# Side-chain replacements in a minibinder against a DUF1850 protein

The target is a DUF1850 domain-containing protein from Rhodobacterales.

Target sequence: MPAATLSVTEVGSGRTLATFDVPDGAGWCVLWHHSVQGFEVADCYENRDGRMVLVRAHLPDFAAGLDHIPGRGRQVSDGQGGYWIEDIDEAVPGDAYVLRPGAGFVDHRIRMGEAEVSLSGQVSRARARVRIALTGD

Starting minibinder: MRVLVVVENQDEVFYKDFPDERALLRYIKRKKKNAKKKGSASLYRLSKDNFFLRIYVGGELYRYFYEIER

Structure prediction before any mutation:
Amino acid sequence: MPAATLSVTEVGSGRTLATFDVPDGAGWCVLWHHSVQGFEVADCYENRDGRMVLVRAHLPDFAAGLDHIPGRGRQVSDGQGGYWIEDIDEAVPGDAYVLRPGAGFVDHRIRMGEAEVSLSGQVSRARARVRIALTGD
Amino acid sequence: MRVLVVVENQDEVFYKDFPDERALLRYIKRKKKNAKKKGSASLYRLSKDNFFLRIYVGGELYRYFYEIER
């Protein structure tokens, strides 16, 4: 049996939108389109010893060609007008968080391997709150 | 100096004015510091005119993008 489960629950209704088996070292990404720029953005996490850890992020390139600016992680161009911040090691307090999936083109989704599940397409109303949580067995 | 603020996971977009870049940076860094008292936060300068602040606090995730309009 897997060591941990990633659960996606609509707050209020309690309805489960998705679950994933997430063994130690496995990861997933939350993806959406930037509400102003329309560019695809992603936050990607891993299960590290039962903890939800942000490990890389995809961001739009607001000023192509500028030098890397220090922060947590390493910036890597994707060659398509955006870039990845890789080698992040940011633990999520409580191994869970709440977000509000965006409507229309924003289209929040979770992807793990080849599986992809829409959050924006499943919520019962606009600006519904969705909790994403990593829990051990 | 006018700054476009995008709060991605809360679907908010607005402008905020600052006297200069130093004032903007003080504001962002104070926001980061206050967030770290109750959760976690990471600040990135994406370019000369763009900053990204990610905050996890109170069980919520906030992504703030700041773009200086020149």

All structures and outcomes here come from computation rather than measurement.

## Step 1: V6T/E8D

If you make V6T/E8D, predicted binding goes up, and this variant becomes the incumbent, the best design so far. On the binder's first strand, Thr6 keeps valine's contact with target His34 but leaves Val36. In the next loop, the shorter Asp8 gives up His34 but still hydrogen-bonds to target Trp32. Binder Asn9 gains a backbone hydrogen bond with target Arg100, so a better-seated loop may explain the gain.

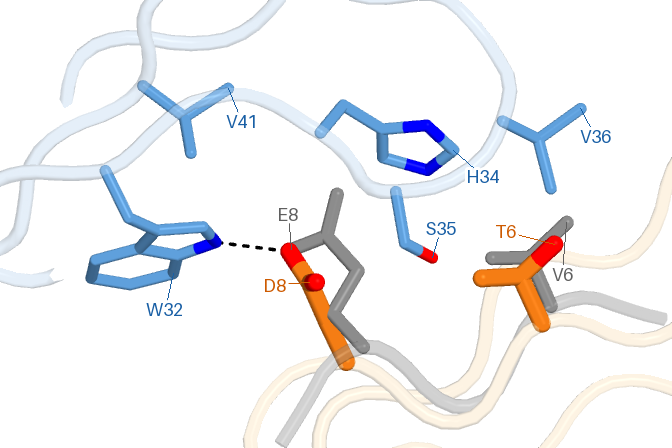
V6T/E8D near target Trp32, His34 and Val36, with old side chains gray, new ones orange and target residues blue. Throughout, dashed lines are the polar contacts of just the one model drawn; the text follows the consensus of the predictions, so the two can differ.

## Step 2: Q10Y/L61Y

With Q10Y/L61Y, the binder's predicted hold loosens. The incumbent's loop residue Gln10 hydrogen-bonds to target Arg100, while Leu61, on strand 5, rests against target Tyr97 and pairs backbones with Val98. The variant has no reliable modelled placement, so crowding by either tyrosine is only a guess.

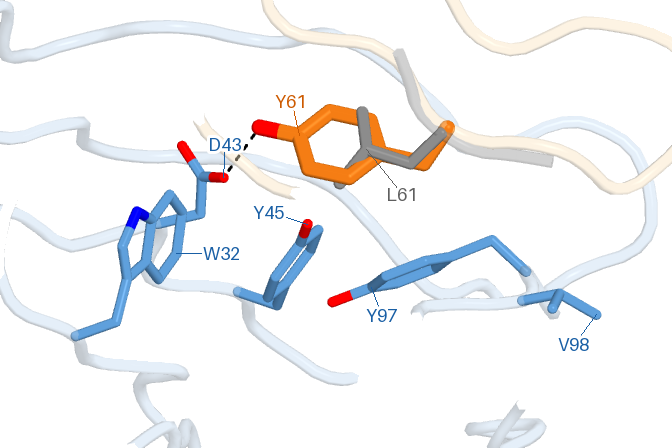
L61Y near target Trp32, Asp43 and Tyr97.

## Step 3: Y44H/L46V

For Y44H/L46V, computed affinity falls relative to the incumbent. On strand 3, His44 preserves tyrosine's contact with target Ile85 and its hydrogen bond to the Arg72 backbone. Val46 retains target Phe62 and adds Leu59. The cost may lie elsewhere: binder Lys36 approaches the similarly charged target Arg72, and binder Asp8 and Asn9 lose packing against target Trp32.

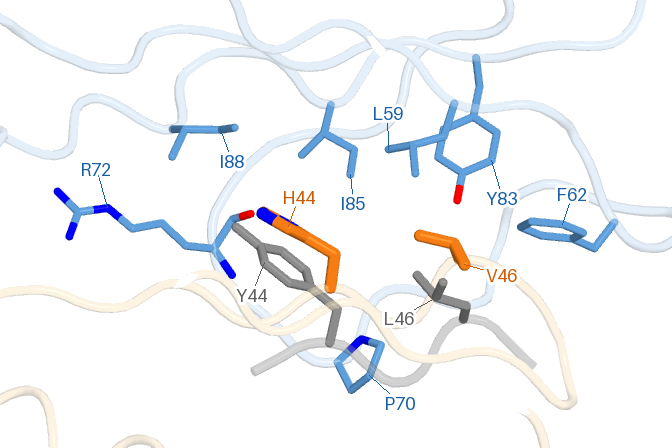
Y44H/L46V near target Phe62, Arg72 and Ile85.

## Step 4: E60K/L61R

I'd call E60K/L61R a heavy loser for predicted binding. On strand 5, the incumbent's Glu60 forms a salt bridge with target Arg129. Lysine reverses that charge, while Arg61 puts another positive charge where leucine meets target Tyr97. Both could hurt, but the model offers no dependable binding geometry to check.

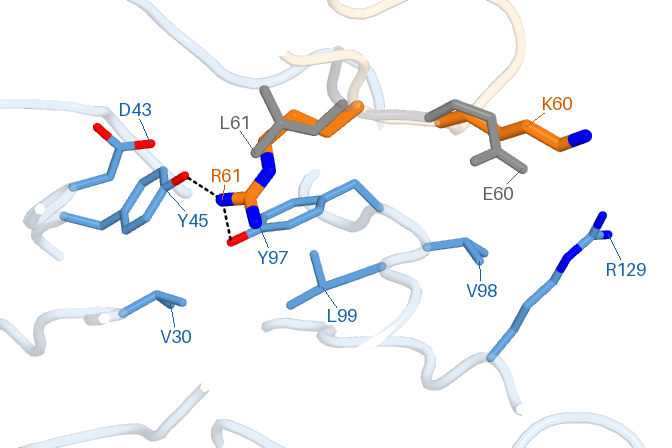
E60K/L61R near target Tyr97, Val98 and Arg129.

## Step 5: R54K/E60D

For R54K/E60D, the predicted call is weaker binding than the incumbent's. Binder Arg54, on strand 4, lies against target Leu54 and pairs with Glu90, while binder Glu60 pairs with target Arg129. Both replacements keep the charge but shorten the reach, which may matter, although the variant's placement is too uncertain to tell.

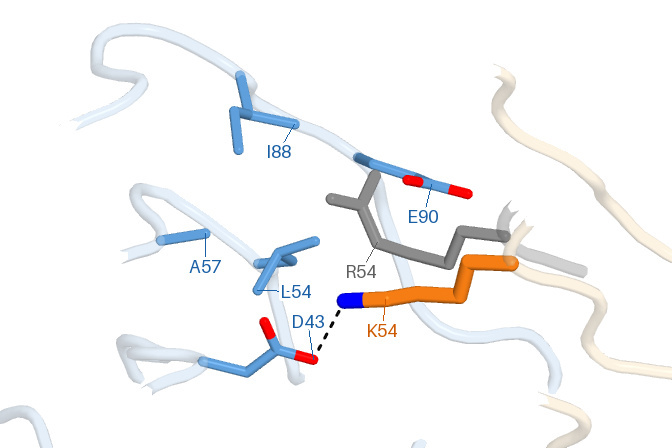
R54K near target Asp43, Leu54 and Glu90.

## Step 6: G39S/L61H

What G39S/L61H produces is weaker modelled binding. The binder's loop residue Gly39 only grazes target Pro93, and serine would restrict its backbone. Histidine puts a polar ring where Leu61 offers a nonpolar surface to target Tyr97. No trustworthy arrangement emerges to separate these possibilities.

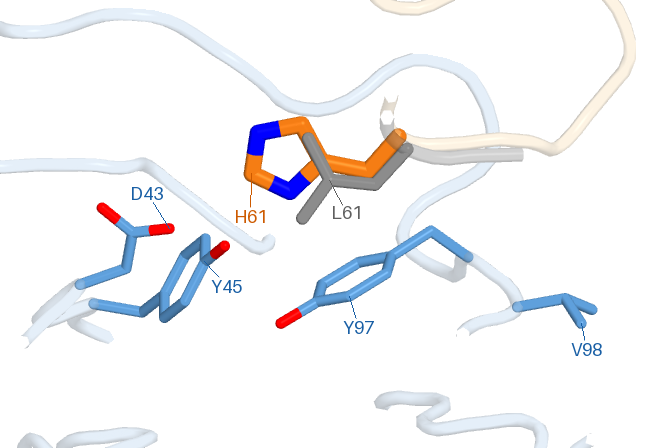
L61H near target Asp43, Tyr45 and Tyr97.

## Step 7: E60R/E67L

If you make E60R/E67L, predicted binding goes down. Binder Arg60 trades glutamate's salt bridge for likely repulsion from target Arg129. Farther along strand 5, Leu67 reaches target Phe62 but cannot keep glutamate's hydrogen bond to Gln37. Binder Asn9 and Gln10 also lose their hydrogen bonds to target Arg100.

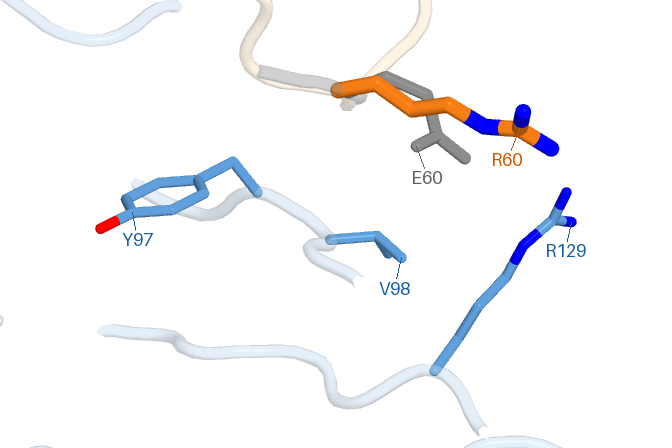
E60R near target Val98 and Arg129.

## Step 8: N9S/E60F

With N9S/E60F, the predicted hold tightens greatly, giving a new incumbent. Binder Ser9 keeps the backbone bond to target Arg100 but sheds asparagine's contacts with Trp32, Leu99 and His108. Phe60 gives up the salt bridge to target Arg129 and still lies against Val98, whose nonpolar side chain plausibly suits a ring. Binder Gln10 switches its hydrogen bond from target Arg100 to the Val98 backbone. Either replacement could drive the gain.

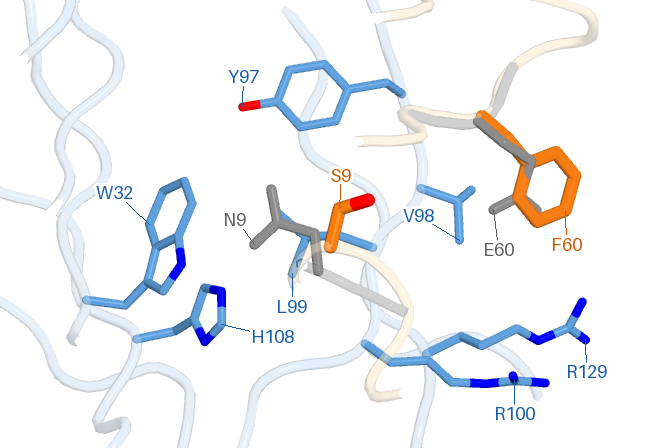
N9S/E60F near target Val98, Arg100 and Arg129.

## Step 9: V13I/F52W

For V13I/F52W, computed affinity falls below the incumbent's. On strand 2, Ile13 only brushes target Val36, which valine packed against. On strand 4, Trp52 keeps target Leu59 and adds Ala57. The extra bulk may shift the binder, since its Thr6 loses target His34 and its Ser40 loses target Glu90.

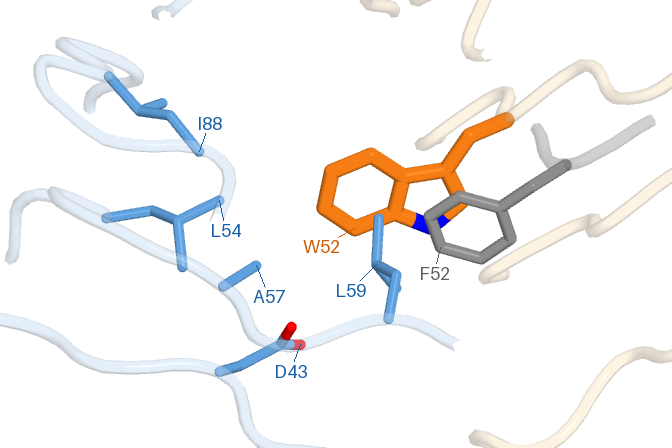
F52W near target Ala57 and Leu59.

## Step 10: Q10F/Y56V

I'd call Q10F/Y56V a major loser for expected binding. The incumbent's Tyr56, on strand 4, hydrogen-bonds to target Tyr45 and nestles among Glu90, Val92, Pro93 and Tyr97. Valine has neither that reach nor a hydroxyl, and Phe10 lacks the amide with which glutamine can bond to target Val98. These are inferred costs, as the variant cannot be placed with confidence.

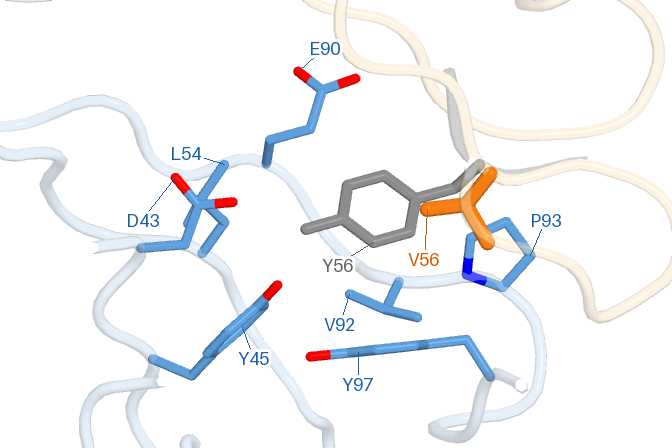
Y56V near target Tyr45, Val92, Pro93 and Tyr97.

## Step 11: S40K/L46F

The predicted verdict on S40K/L46F is weakened binding. On strand 3, Lys40 abandons serine's hydrogen bond to target Glu90 for the Ala91 backbone and Pro93. Phe46 adds target Leu59 to its Phe62 contact. Meanwhile binder Arg54 swaps target Glu90 for Asp43, and binder Tyr56 loses target Tyr45, suggesting that a disturbed polar network outweighs the added packing.

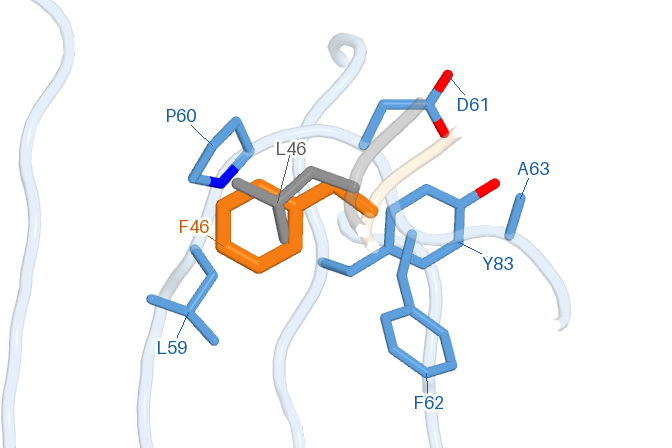
L46F near target Leu59 and Phe62.

## Step 12: L46I/R54E

What L46I/R54E produces is much weaker modelled binding. Binder Ile46 touches target Phe62 just as leucine does. Glu54, however, forfeits the salt bridge to target Glu90 and puts a negative charge beside target Asp43. Binder Ser40 also loses Glu90. Repulsion in this acidic patch is the likelier cause.

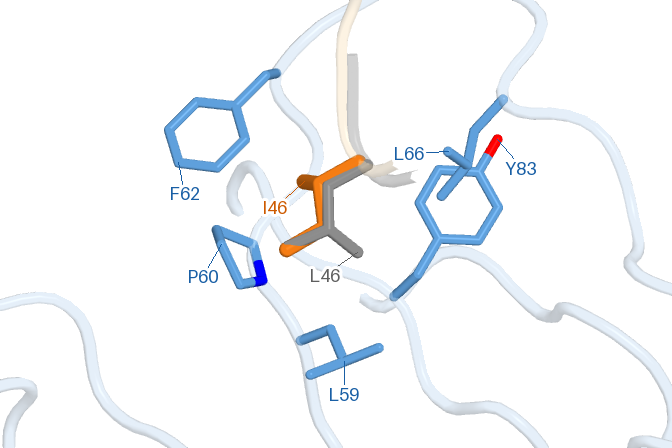
L46I near target Leu59 and Phe62.

## Step 13: A41Y/R54I

If you make A41Y/R54I, predicted binding goes down. On strand 3, Tyr41 scarcely meets target Glu90, much like alanine. Binder Ile54 loses arginine's salt bridge and hardly reaches target Asp43 or Leu54. A long, positive side chain seems to suit this patch better than a short, nonpolar one.

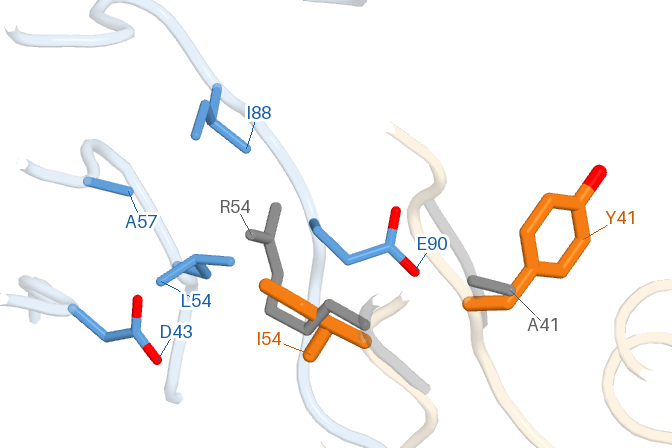
A41Y/R54I near target Asp43, Leu54 and Glu90.

## Step 14: S9G/S42T

With S9G/S42T, the predicted hold loosens sharply. Binder Gly9 keeps the backbone bond to target Arg100. On strand 3, Thr42 keeps serine's hydrogen bond to target Glu90 and adds contact with Arg72. Binder Gln10 loses its bond to target Val98, perhaps because glycine makes the loop more flexible, but the contacts hardly explain so large a drop.

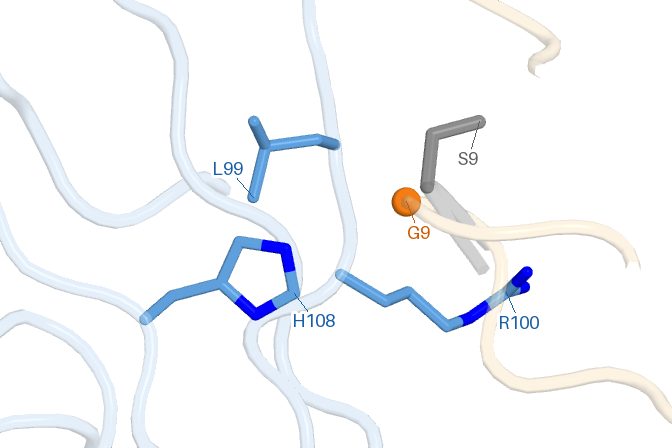
S9G near target Leu99, Arg100 and His108.

## Step 15: R63T/E67T

For R63T/E67T, computed affinity rises steeply, and the variant becomes the incumbent. Binder Thr63 stays against target Trp32 but drops arginine's salt bridge to Asp43, while Thr67 keeps the hydrogen bond to target Gln37. Threonine favors strands, so both may steady strand 5. Binder Leu4 and Thr6 gain contact with target Val36, and Thr6 hydrogen-bonds to target His34. Binder Asp8 loses its bond to target Trp32, and binder Arg54 now pairs with target Asp43 instead of Glu90.

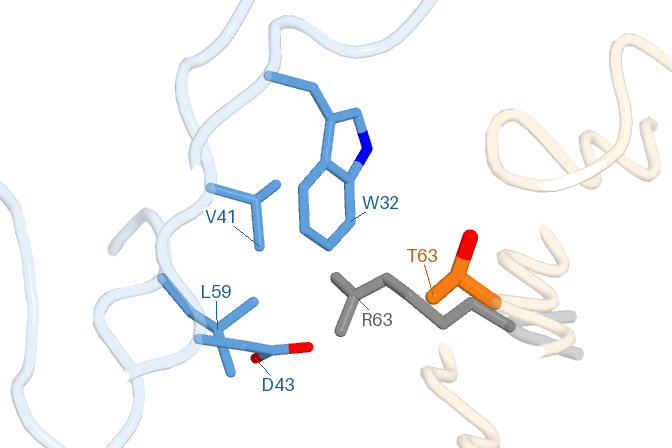
R63T near target Trp32 and Asp43.

## Step 16: T6Y/L61Y

I'd call T6Y/L61Y a clear loser, with predicted binding far below the incumbent's. Binder Tyr6 still touches target His34 and Val36 but loses threonine's hydrogen bond. Tyr61 keeps leucine's contacts and adds target Trp32, Leu99 and a hydrogen bond to Asp43. The rings may displace neighbors: binder Leu4 leaves target Val36, and binder Asp8 loses packing against target His34 and Ser35.

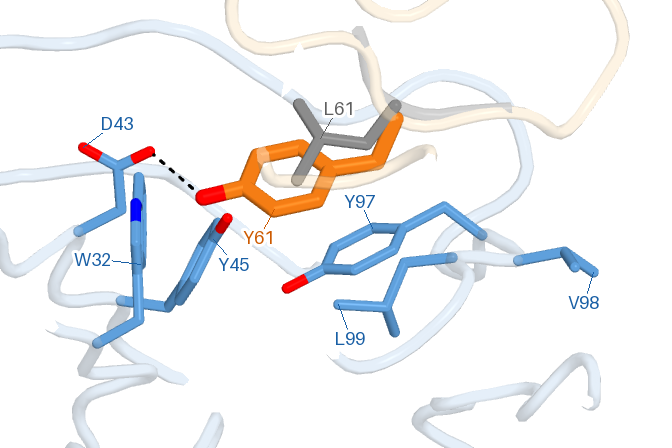
L61Y near target Trp32, Asp43, Tyr97 and Leu99.

## What the predictions favor

The best design comes from step 15 and carries V6T/E8D/N9S/E60F/R63T/E67T. Its modelled interface is confident, and its predicted binding is far better than the starting binder's.

Final minibinder: MRVLVTVDSQDEVFYKDFPDERALLRYIKRKKKNAKKKGSASLYRLSKDNFFLRIYVGGFLYTYFYTIER

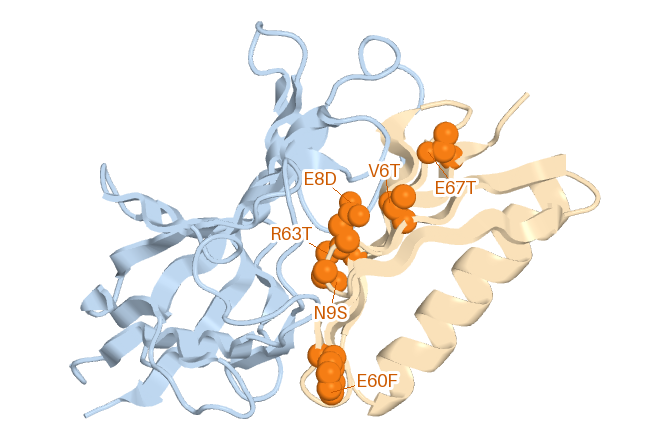
The whole final complex, with the target pale blue, the binder pale orange and side chains that differ from the start as orange spheres.

Because replacements come in pairs, individual preferences remain inferences. Around target Trp32, His34, Ser35 and Gln37, the predictions favor compact polar side chains: the binder's Thr6, Asp8, Thr63 and Thr67. Binder Ser9 and Gln10 hydrogen-bond to the backbone of target Arg100 and Val98, respectively.

Along target Tyr97 and Val98, they favor backbone pairing and nonpolar cover from binder Phe60 and Leu61. Target Leu59 and Phe62 likewise take nonpolar partners, drawn from binder Leu46, Phe52 and Phe65.

Around target Asp43, Tyr45 and Glu90, they favor a long positive side chain at binder position 54, tyrosine at 56, and small hydroxyl side chains at 40 and 42.

The predictions argue against a negative charge at binder position 54, a positive charge at 60, aromatic rings at 10, and ringed or charged replacements for Leu61. Extra bulk deserves caution even when it adds contacts, since it can coincide with losses elsewhere in the interface.